Engineer: The target is a WYL domain-containing protein from Rhodospirillales, and the binder is a 74-residue minibinder.

Target sequence: MTWYWWLAVAAAGYGSYALWRRLKKVTADQKALEAAITGSIGRAPDHFYNLTSHSLGPRRILAAYIPERKIYIGEFAEPFDPACFLNPDNVRSWTIQWDNGVDDRGRTFKTRFSLHVAVKSIEEPLVRIDCQNEATAYKMREIFDQALGDREVASLA

Starting binder, our first parent: SEEKKRKLRILAVKIIINIIRLIKAIVNLYKTIEEYKDKGKEEFSEAFSKRYKIFDSNFARLKNLIYDYHDVLN

Predicted complex (target, then binder):
């Protein structure tokens, strides 16, 4: 009976460590990818995120250009596909979504935050941006508000 | 940065608590195998899915906390 508790401890510990290592790699790759797009386009994005879901899959990025009123969401591949740029003319809305997780006592909590972007496209009308935590989801919504929303001068320090 | 250090301590405590919850969820999944060993496959599948959902939710929460820690650290 007690031996499987030791296996569970090892599994949880190793899983947590592996997750930390993955997050460090994603963060390190983000800096390299941001530098590459800056060199390619000639302008550093105002906000940049590595959206790659796993290390062996295609690299996906988000690059926001707030003064230019556009956000690139798509595969990191040169030349960057113009169809992957979102702008006020091709985006309908963006909203934060989450799943309701449940603990061992049946209590619910928010998890798996994402930003759902409704796009004016029949083939792919929904772009989902998975966020790693609640804070990132709110930051992402603010980036969309500033880049693609109506601009307001009343935002003062 | 004393504020940064305080945030990291609070997050570390939350991470430890949620690692313990994850350990319990893994043990509960294993125990389902023993508890439903001689039951029908539908009964086992239903019980396992419920406990898997709890495990999955706890893992997702732990992932969020680890990311929060990493975000504050960097």
């Amino acid at each position: 009976m007690t031996w499987y508790w030791w296996l569970a401890v090892a599994a949880a510990g190793y899983g947590s460590y592996a997750l930390w290592r993955r997050l460090k790699k994603v963060t390190a790759d983000q800096k390299a990818l941001e530098a590459a797009i800056t060199g390619s386009i000639g302008r550093a994005p105002d906000h940049f995120y590595n959206l790659t879901s796993h290390s062996l899959g295609p690299r996906r990025i988000l690059a926001a250009y707030i003064p230019e009123r556009k956000i690139y969401i798509g595969e990191f591949a040169e030349p960057f596909d113009p169809a992957c740029f979102l702008n006020p003319d091709n985006v309908r809305s963006w909203t934060i979504q989450w799943d309701n997780g449940v603990d061992d006592r049946g209590r619910t909590f928010k998890t798996r935050f994402s930003l759902h972007v409704a796009v004016k496209s029949i083939e792919e009308p929904l772009v989902r941006i998975d966020c790693q935590n609640e804070a990132t989801a709110y930051k992402m919504r603010e980036i969309f508000d500033q880049a693609l929303g109506d601009r307001e001068v009343a935002s003062l320090a | 940065s004393e504020e940064k250090k305080r945030k990291l301590r609070i997050l570390a405590v939350k991470i430890i608590i949620n690692i313990i919850r994850l350990i319990k969820a893994i043990v509960n999944l294993y125990k389902t195998i023993e508890e439903y060993k001689d039951k029908g496959k539908e009964e086992f599948s239903e019980a396992f899915s419920k406990r898997y959902k709890i495990f999955d939710s706890n893992f997702a929460r732990l992932k969020n906390l680890i990311y929060d820690y990493h975000d504050v650290l960097n």

Every structure and every verdict on binding here comes from computation; none has been measured.

Engineer: Round one is V27Y, on the binder's first helix. Does it confer improved recognition of the target?

Analyst: No, recognition is predicted to worsen, so the parent stays. V27 packs against the target's Y4 and W5, and Y27 still meets just those two. Nearby, binder Y30 picks up target L7 while K31 lets go of Y4. Perhaps the larger ring takes up room without earning a new partner.

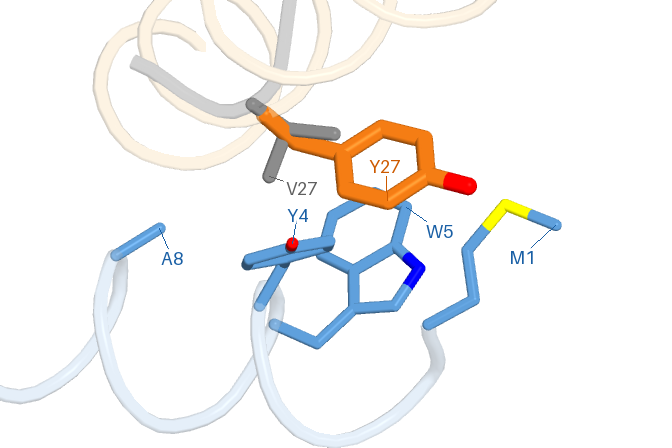
Close-up of V27Y, with the old side chain gray, the new one orange and target residues M1, Y4, W5 and A8 blue. Throughout, dashed lines are the polar contacts of just the one model drawn; only those that persist from model to model count as bonds in the text.

Engineer: Next, three mutations together on helix 2: F59Y + K63E + Y67F. I'm worried they might wreck binding. Should I be?

Analyst: No, the set is predicted to enhance it, and it becomes the new parent. F59 had no steady partner; Y59 hydrogen-bonds to the backbone of target G15 and packs on G15 and L19. K63 lay on L19; E63 still does, and adds a salt bridge with target R22, a sensible match of charges. F67 keeps Y67's contacts with L23 and Q132 and adds N133. Which mutation matters most can't be told from this round.

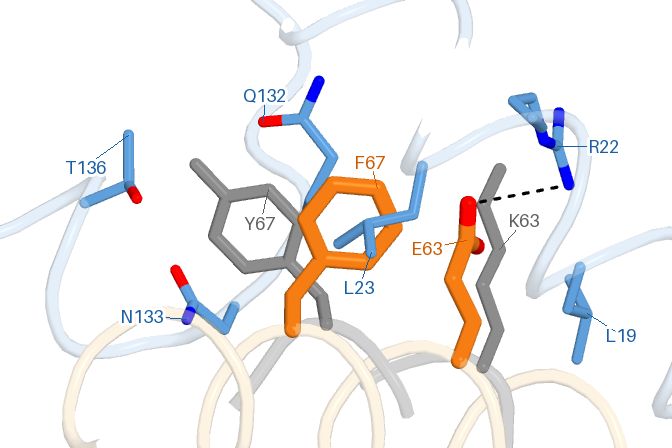
Close-up of Y67F and K63E beside target residues L19, R22, L23, Q132, N133 and T136.

Engineer: Now I23T, on helix 1. Is it an upgrade over the parent for binding?

Analyst: No, it's a steep predicted downgrade, and the parent stands. I23 nestles among the target's W5, A8, V9 and A12. T23 loses A12, and binder Y59 loses both its hydrogen bond and its packing at G15. The likely reason is that threonine is smaller and more polar than a greasy pocket prefers.

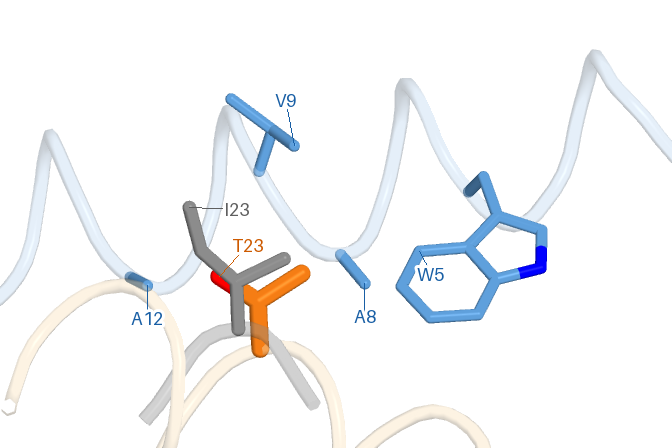
Close-up of I23T beside target residues W5, A8, V9 and A12.

Engineer: Back to helix 2, with Y59I. Would that strengthen how the binder grips the target?

Analyst: No, the grip is predicted to weaken, so Y59 stays. I59 gives up G15 and L19 and merely grazes target R112. Binder I26 also loses A11 and A12, though I66, F67 and H70 each find a new contact. Isoleucine has no polar group in its side chain to replace tyrosine's hydrogen bond, which probably contributes to the loss.

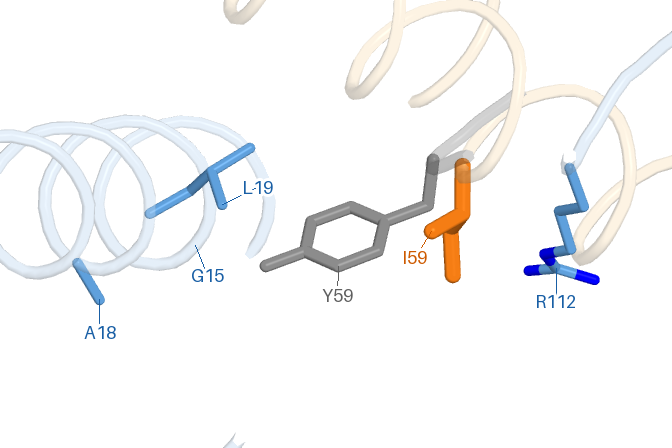
Close-up of Y59I beside target residues G15, A18, L19 and R112.

Engineer: One residue earlier on that helix, N58Q. Tell me whether it leaves the binder binding the target better or worse than the parent.

Analyst: Neither; predicted binding looks about equal, and the parent is kept. N58 only brushes target F109, and Q58 only brushes D103 and D104. One slight contact replaces another, and both side chains are polar and uncharged, which may be why little changes.

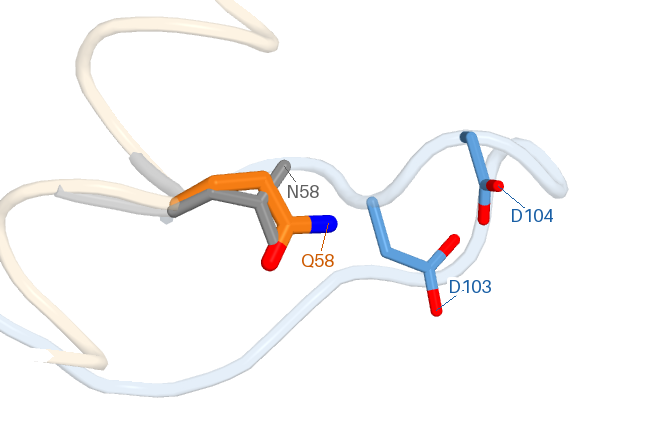
Close-up of N58Q beside target residues D103 and D104.

Engineer: Could I trouble you to assess I19M + L22I on helix 1 with N64D on helix 2? Does the set make a better or a worse binder?

Analyst: A worse binder, by prediction; the parent holds. M19 actually gains, packing on target A12 and S16 where I19 just skimmed S16. But I22 has only a light touch on A12, where L22 packed properly. D64 trades packing on N133 for a hydrogen bond to T111. Binder I26 also comes away from A11 and A12. The losses around A12 may outweigh the gains, but the three mutations can't be separated.

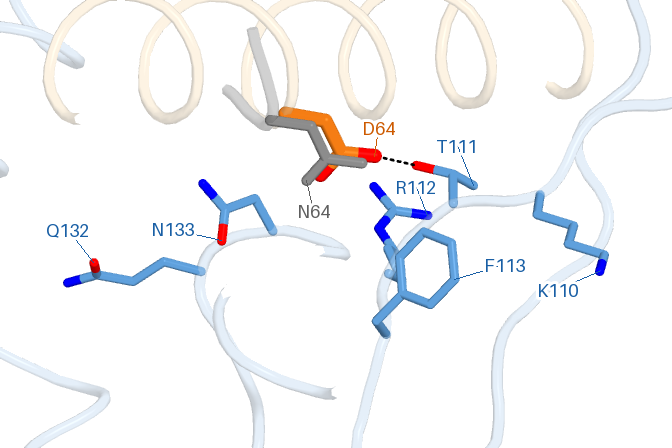
Close-up of N64D beside target residues K110, T111, R112, F113, Q132 and N133.

Engineer: Position 23 again, this time the gentler I23V. Does it confer improved recognition?

Analyst: No, recognition is predicted to worsen, though less severely than with I23T, and the parent remains. V23 stays greasy and keeps W5, A8 and V9, but like T23 it misses target A12. Y59's hydrogen bond to G15 goes too, despite new contacts from I66, H70 and L73. It seems size counts here as well as greasiness.

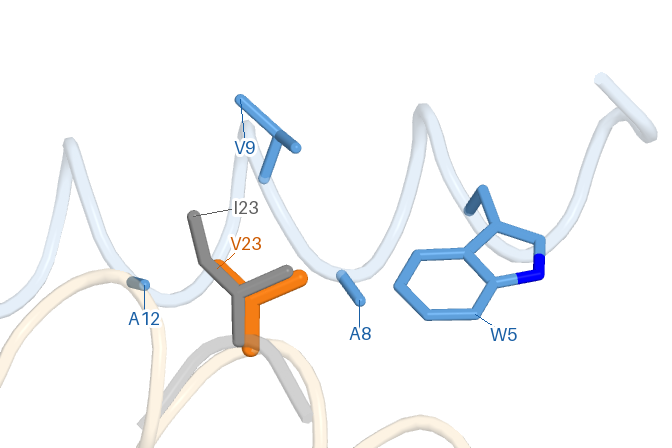
Close-up of I23V beside target residues W5, A8, V9 and A12.

Engineer: E34A, further along helix 1. I'm worried it might wreck binding. Should I be?

Analyst: Yes, binding is predicted to worsen greatly, so E34 stays. That is hard to explain locally: E34 only skims target Y4, and A34 has no steady partner. Elsewhere, Y59 loses its hydrogen bond to G15 and L62 loses S16. Those shifts accompany the drop, but the contacts don't show why so small a trim should cause them.

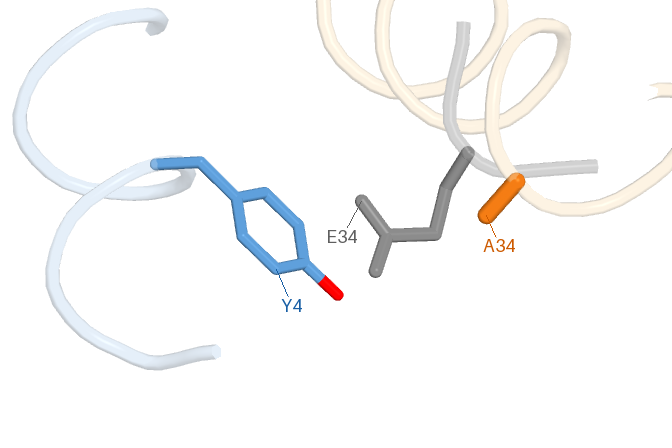
Close-up of E34A beside target residue Y4.

Engineer: Near the end of helix 2, H70F. Is it an upgrade over the parent for binding?

Analyst: No, it's a predicted downgrade, and the parent carries on. On paper it looks good: H70 packs on target L23, while F70 covers W20, L23 and K24. The one listed loss is binder N64 leaving N133. The contacts don't account for the result, which is a reminder that more touching isn't always better.

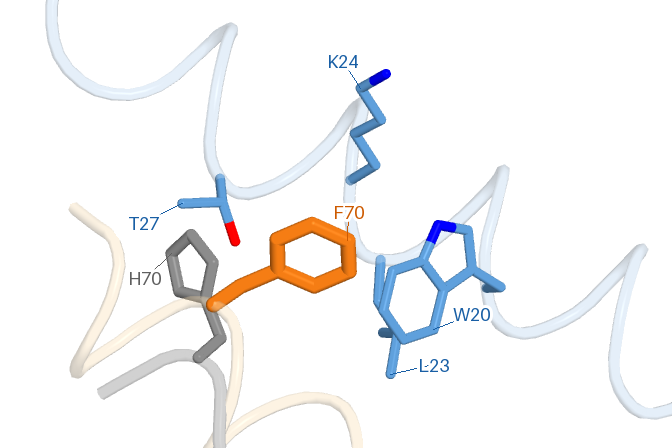
Close-up of H70F beside target residues W20, L23, K24 and T27.

Engineer: I66P, in the body of helix 2. Would it strengthen how the binder grips the target?

Analyst: No, the predicted grip weakens drastically, and the parent stays. I66 packs on target L19 and W20; with P66, the model can't settle on a reliable bound arrangement. Proline tends to disrupt helices, so the likely damage is to the helix that presents the whole second face.

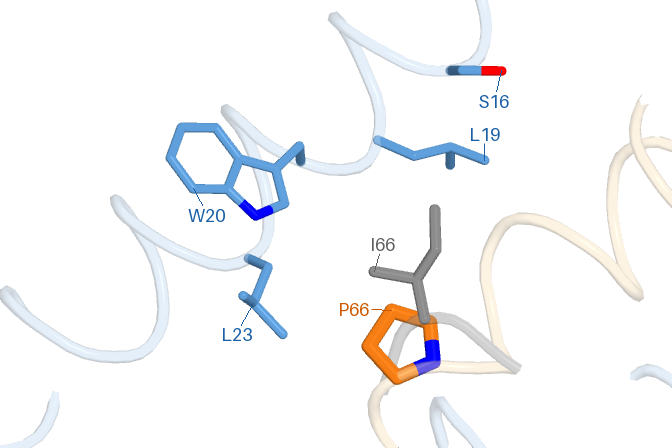
Close-up of I66P, with the variant laid onto the earlier design's pose, beside target residues S16, L19, W20 and L23.

Engineer: Another triple: I19F on helix 1, N64T + D71N on helix 2. Tell me whether it leaves the binder better or worse than the parent.

Analyst: Much worse, by prediction, so the parent is unchanged. I19 grazes target S16, N64 packs on N133, and D71 hydrogen-bonds to N133. With all three replaced, no bound arrangement can be trusted, so there are no new contacts to read. D71N removes a negative charge and I19F adds bulk, but nothing here assigns the blame.

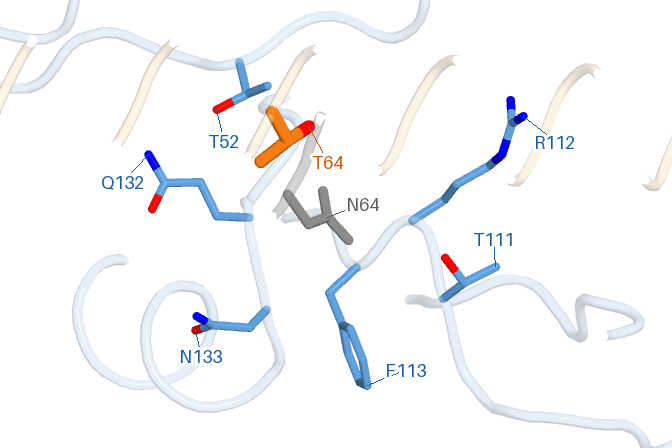
Close-up of N64T beside target residues T52, T111, R112, F113, Q132 and N133.

Engineer: Could I trouble you to assess R21Q on helix 1 with D56M + S57A on helix 2? A better or a worse binder?

Analyst: A far worse one, by prediction; the parent survives. R21 sits near target R107, an awkward pairing of like charges. D56 forms a salt bridge with R112, and S57 packs on G101 and F109 while hydrogen-bonding to V102's backbone. Again no dependable pose emerges. Methionine can't replace the salt bridge, nor alanine the side-chain hydrogen bond, which may explain part of the fall.

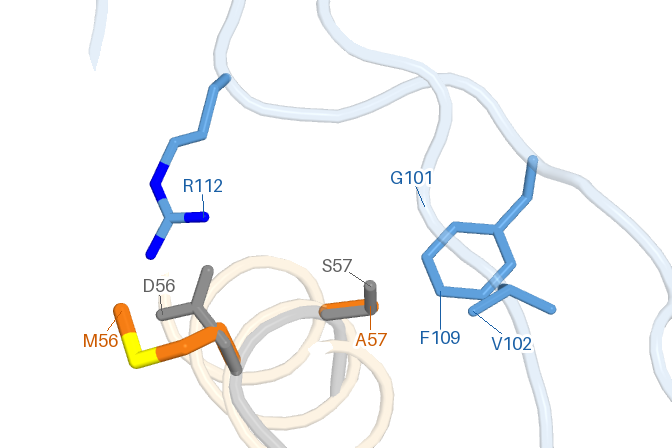
Close-up of S57A and D56M, with the variant laid onto the earlier design's pose, beside target residues G101, V102, F109 and R112.

Engineer: L22F, on helix 1. Does it confer improved recognition?

Analyst: No, recognition is predicted to worsen sharply, so L22 stays. F22 still packs on target A12, as L22 does. The trouble shows next door: I26 loses A11 and A12, and Y59 loses its hydrogen bond to G15. Perhaps the bulkier ring disturbs how the helices settle.

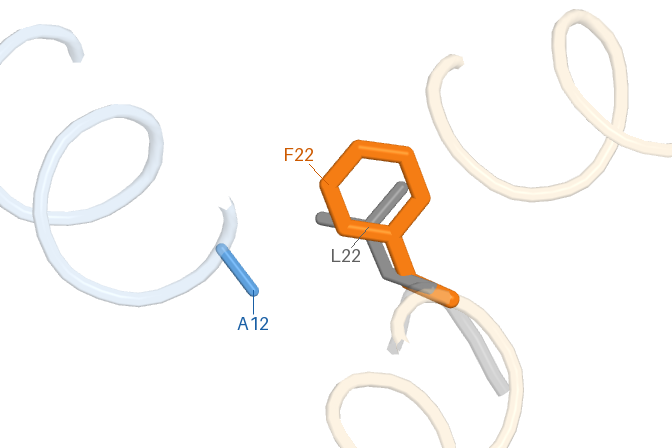
Close-up of L22F beside target residue A12.

Engineer: E34W on helix 1, plus D56E + I66V on helix 2. I'm worried the set might wreck binding. Should I be?

Analyst: Yes, binding is predicted to worsen badly, and the parent is kept. W34 finds no steady partner. E56 preserves the salt bridge with target R112 and adds a hydrogen bond from its own backbone to R112. V66, though, only skims L19 and L23, where I66 packed on L19 and W20. The smaller side chain may cost some packing, but the round can't single out a culprit.

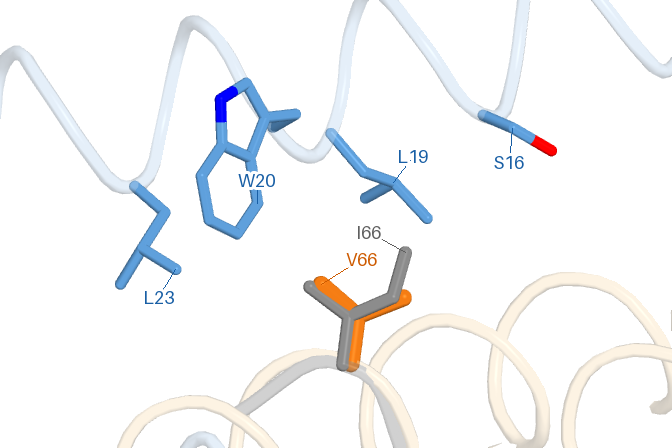
Close-up of I66V beside target residues S16, L19, W20 and L23.

Engineer: S57D, alone on helix 2. Is it an upgrade over the parent for binding?

Analyst: Yes, it's a predicted upgrade and becomes the new parent. D57 keeps everything S57 had, namely G101, F109 and the hydrogen bond to V102's backbone, and adds a salt bridge with target R112. Around it, R21 pairs with D104, and N58 hydrogen-bonds to V102's backbone. Placing a negative charge beside an arginine is the likely gain.

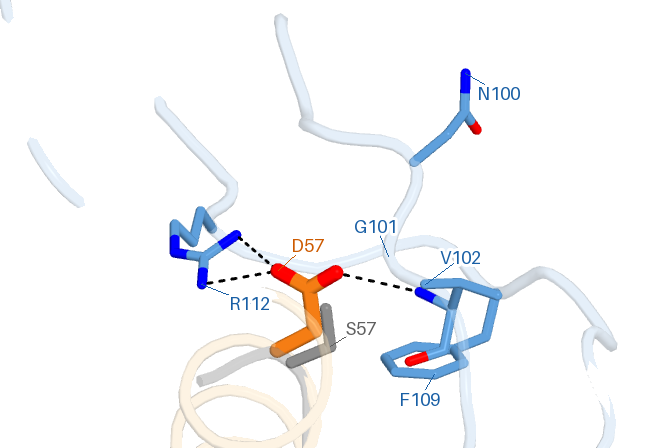
Close-up of S57D beside target residues N100, G101, V102, F109 and R112.

Engineer: From that parent, I26M on helix 1 with D57S + L62I on helix 2. Would the set strengthen the grip?

Analyst: No, the predicted grip weakens greatly, so the parent stays. S57 gives up the salt bridge with R112 but keeps the V102 hydrogen bond. M26 loses target A12, keeping A8 and A11. I62 barely meets S16, where L62 packed on S16 and L19. R21's salt bridge with D104 disappears too. Losing the charge pair fits the previous round, but the other two mutations may share the blame.

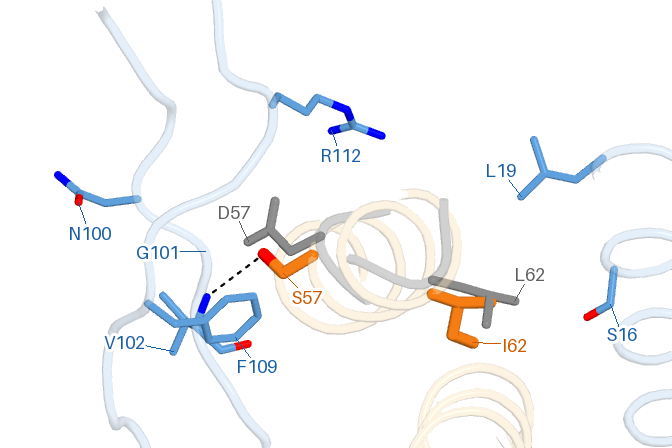
Close-up of D57S and L62I beside target residues S16, L19, N100, G101, V102, F109 and R112.

Engineer: And A25T + V27I on helix 1 with A60D on helix 2. Better or worse than the parent?

Analyst: Much worse, by prediction; the parent stands. T25 merely grazes target D104. I27 swaps Y4 for A8 while keeping W5. D60 hydrogen-bonds to H54 and T111 and still packs on R112, yet D57 loses F109, and N64 loses T111 and F113. New polar contacts apparently don't make up for that disturbance, though no single mutation can be blamed.

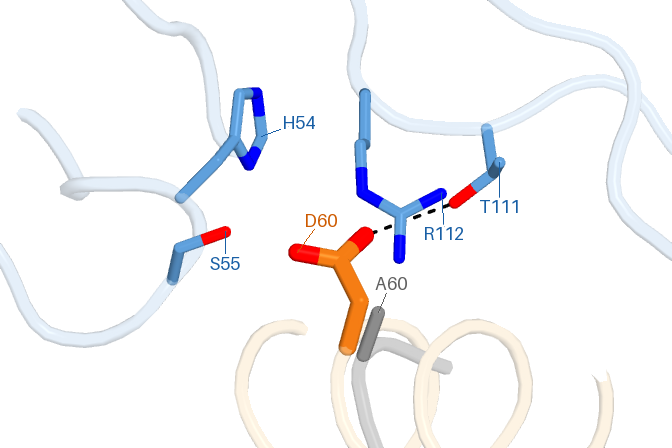
Close-up of A60D beside target residues H54, S55, T111 and R112.

Engineer: So where does that leave us?

Analyst: With the S57D design as the overall best, predicted to bind far better than the start. It carries S57D, F59Y, K63E and Y67F.

Final binder: SEEKKRKLRILAVKIIINIIRLIKAIVNLYKTIEEYKDKGKEEFSEAFSKRYKIFDDNYARLENLIFDYHDVLN

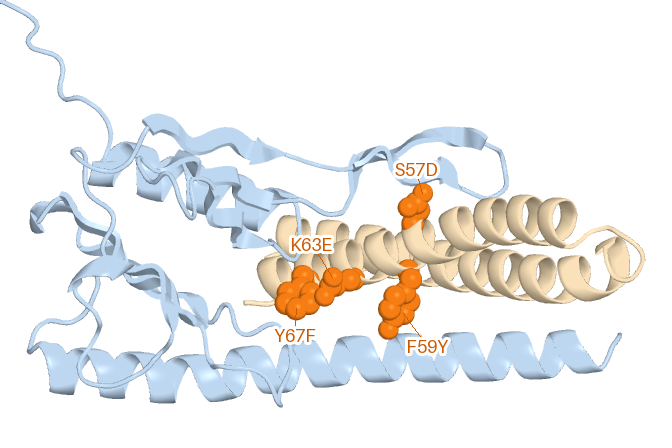
The whole final complex, target pale blue and binder pale orange, with the side chains that differ from the start as orange spheres.

Engineer: What does this target want from a binder?

Analyst: The predictions favor two helices doing different jobs. Helix 1 needs greasy side chains against the target's Y4, W5, A8, V9 and A12. I23 is the clearest case, since both smaller replacements fail. L22 and V27 are best left alone: a larger aromatic hurts at either.

Helix 2 needs a mix. Y59 earns its place at G15 and L19. D57 suits R112, and D56 reaches the same arginine, though its value was never tested alone. E63 facing R22 makes sense on charge, but it arrived with two other mutations. I66 should stay, and proline there is to be avoided. N58 tolerates glutamine, at least before S57D.

Avoid trimming E34 or swapping H70 for phenylalanine, even though the contacts don't explain either penalty. And be wary of judging a mutation by its new contacts alone: several gain some and are still predicted to bind worse.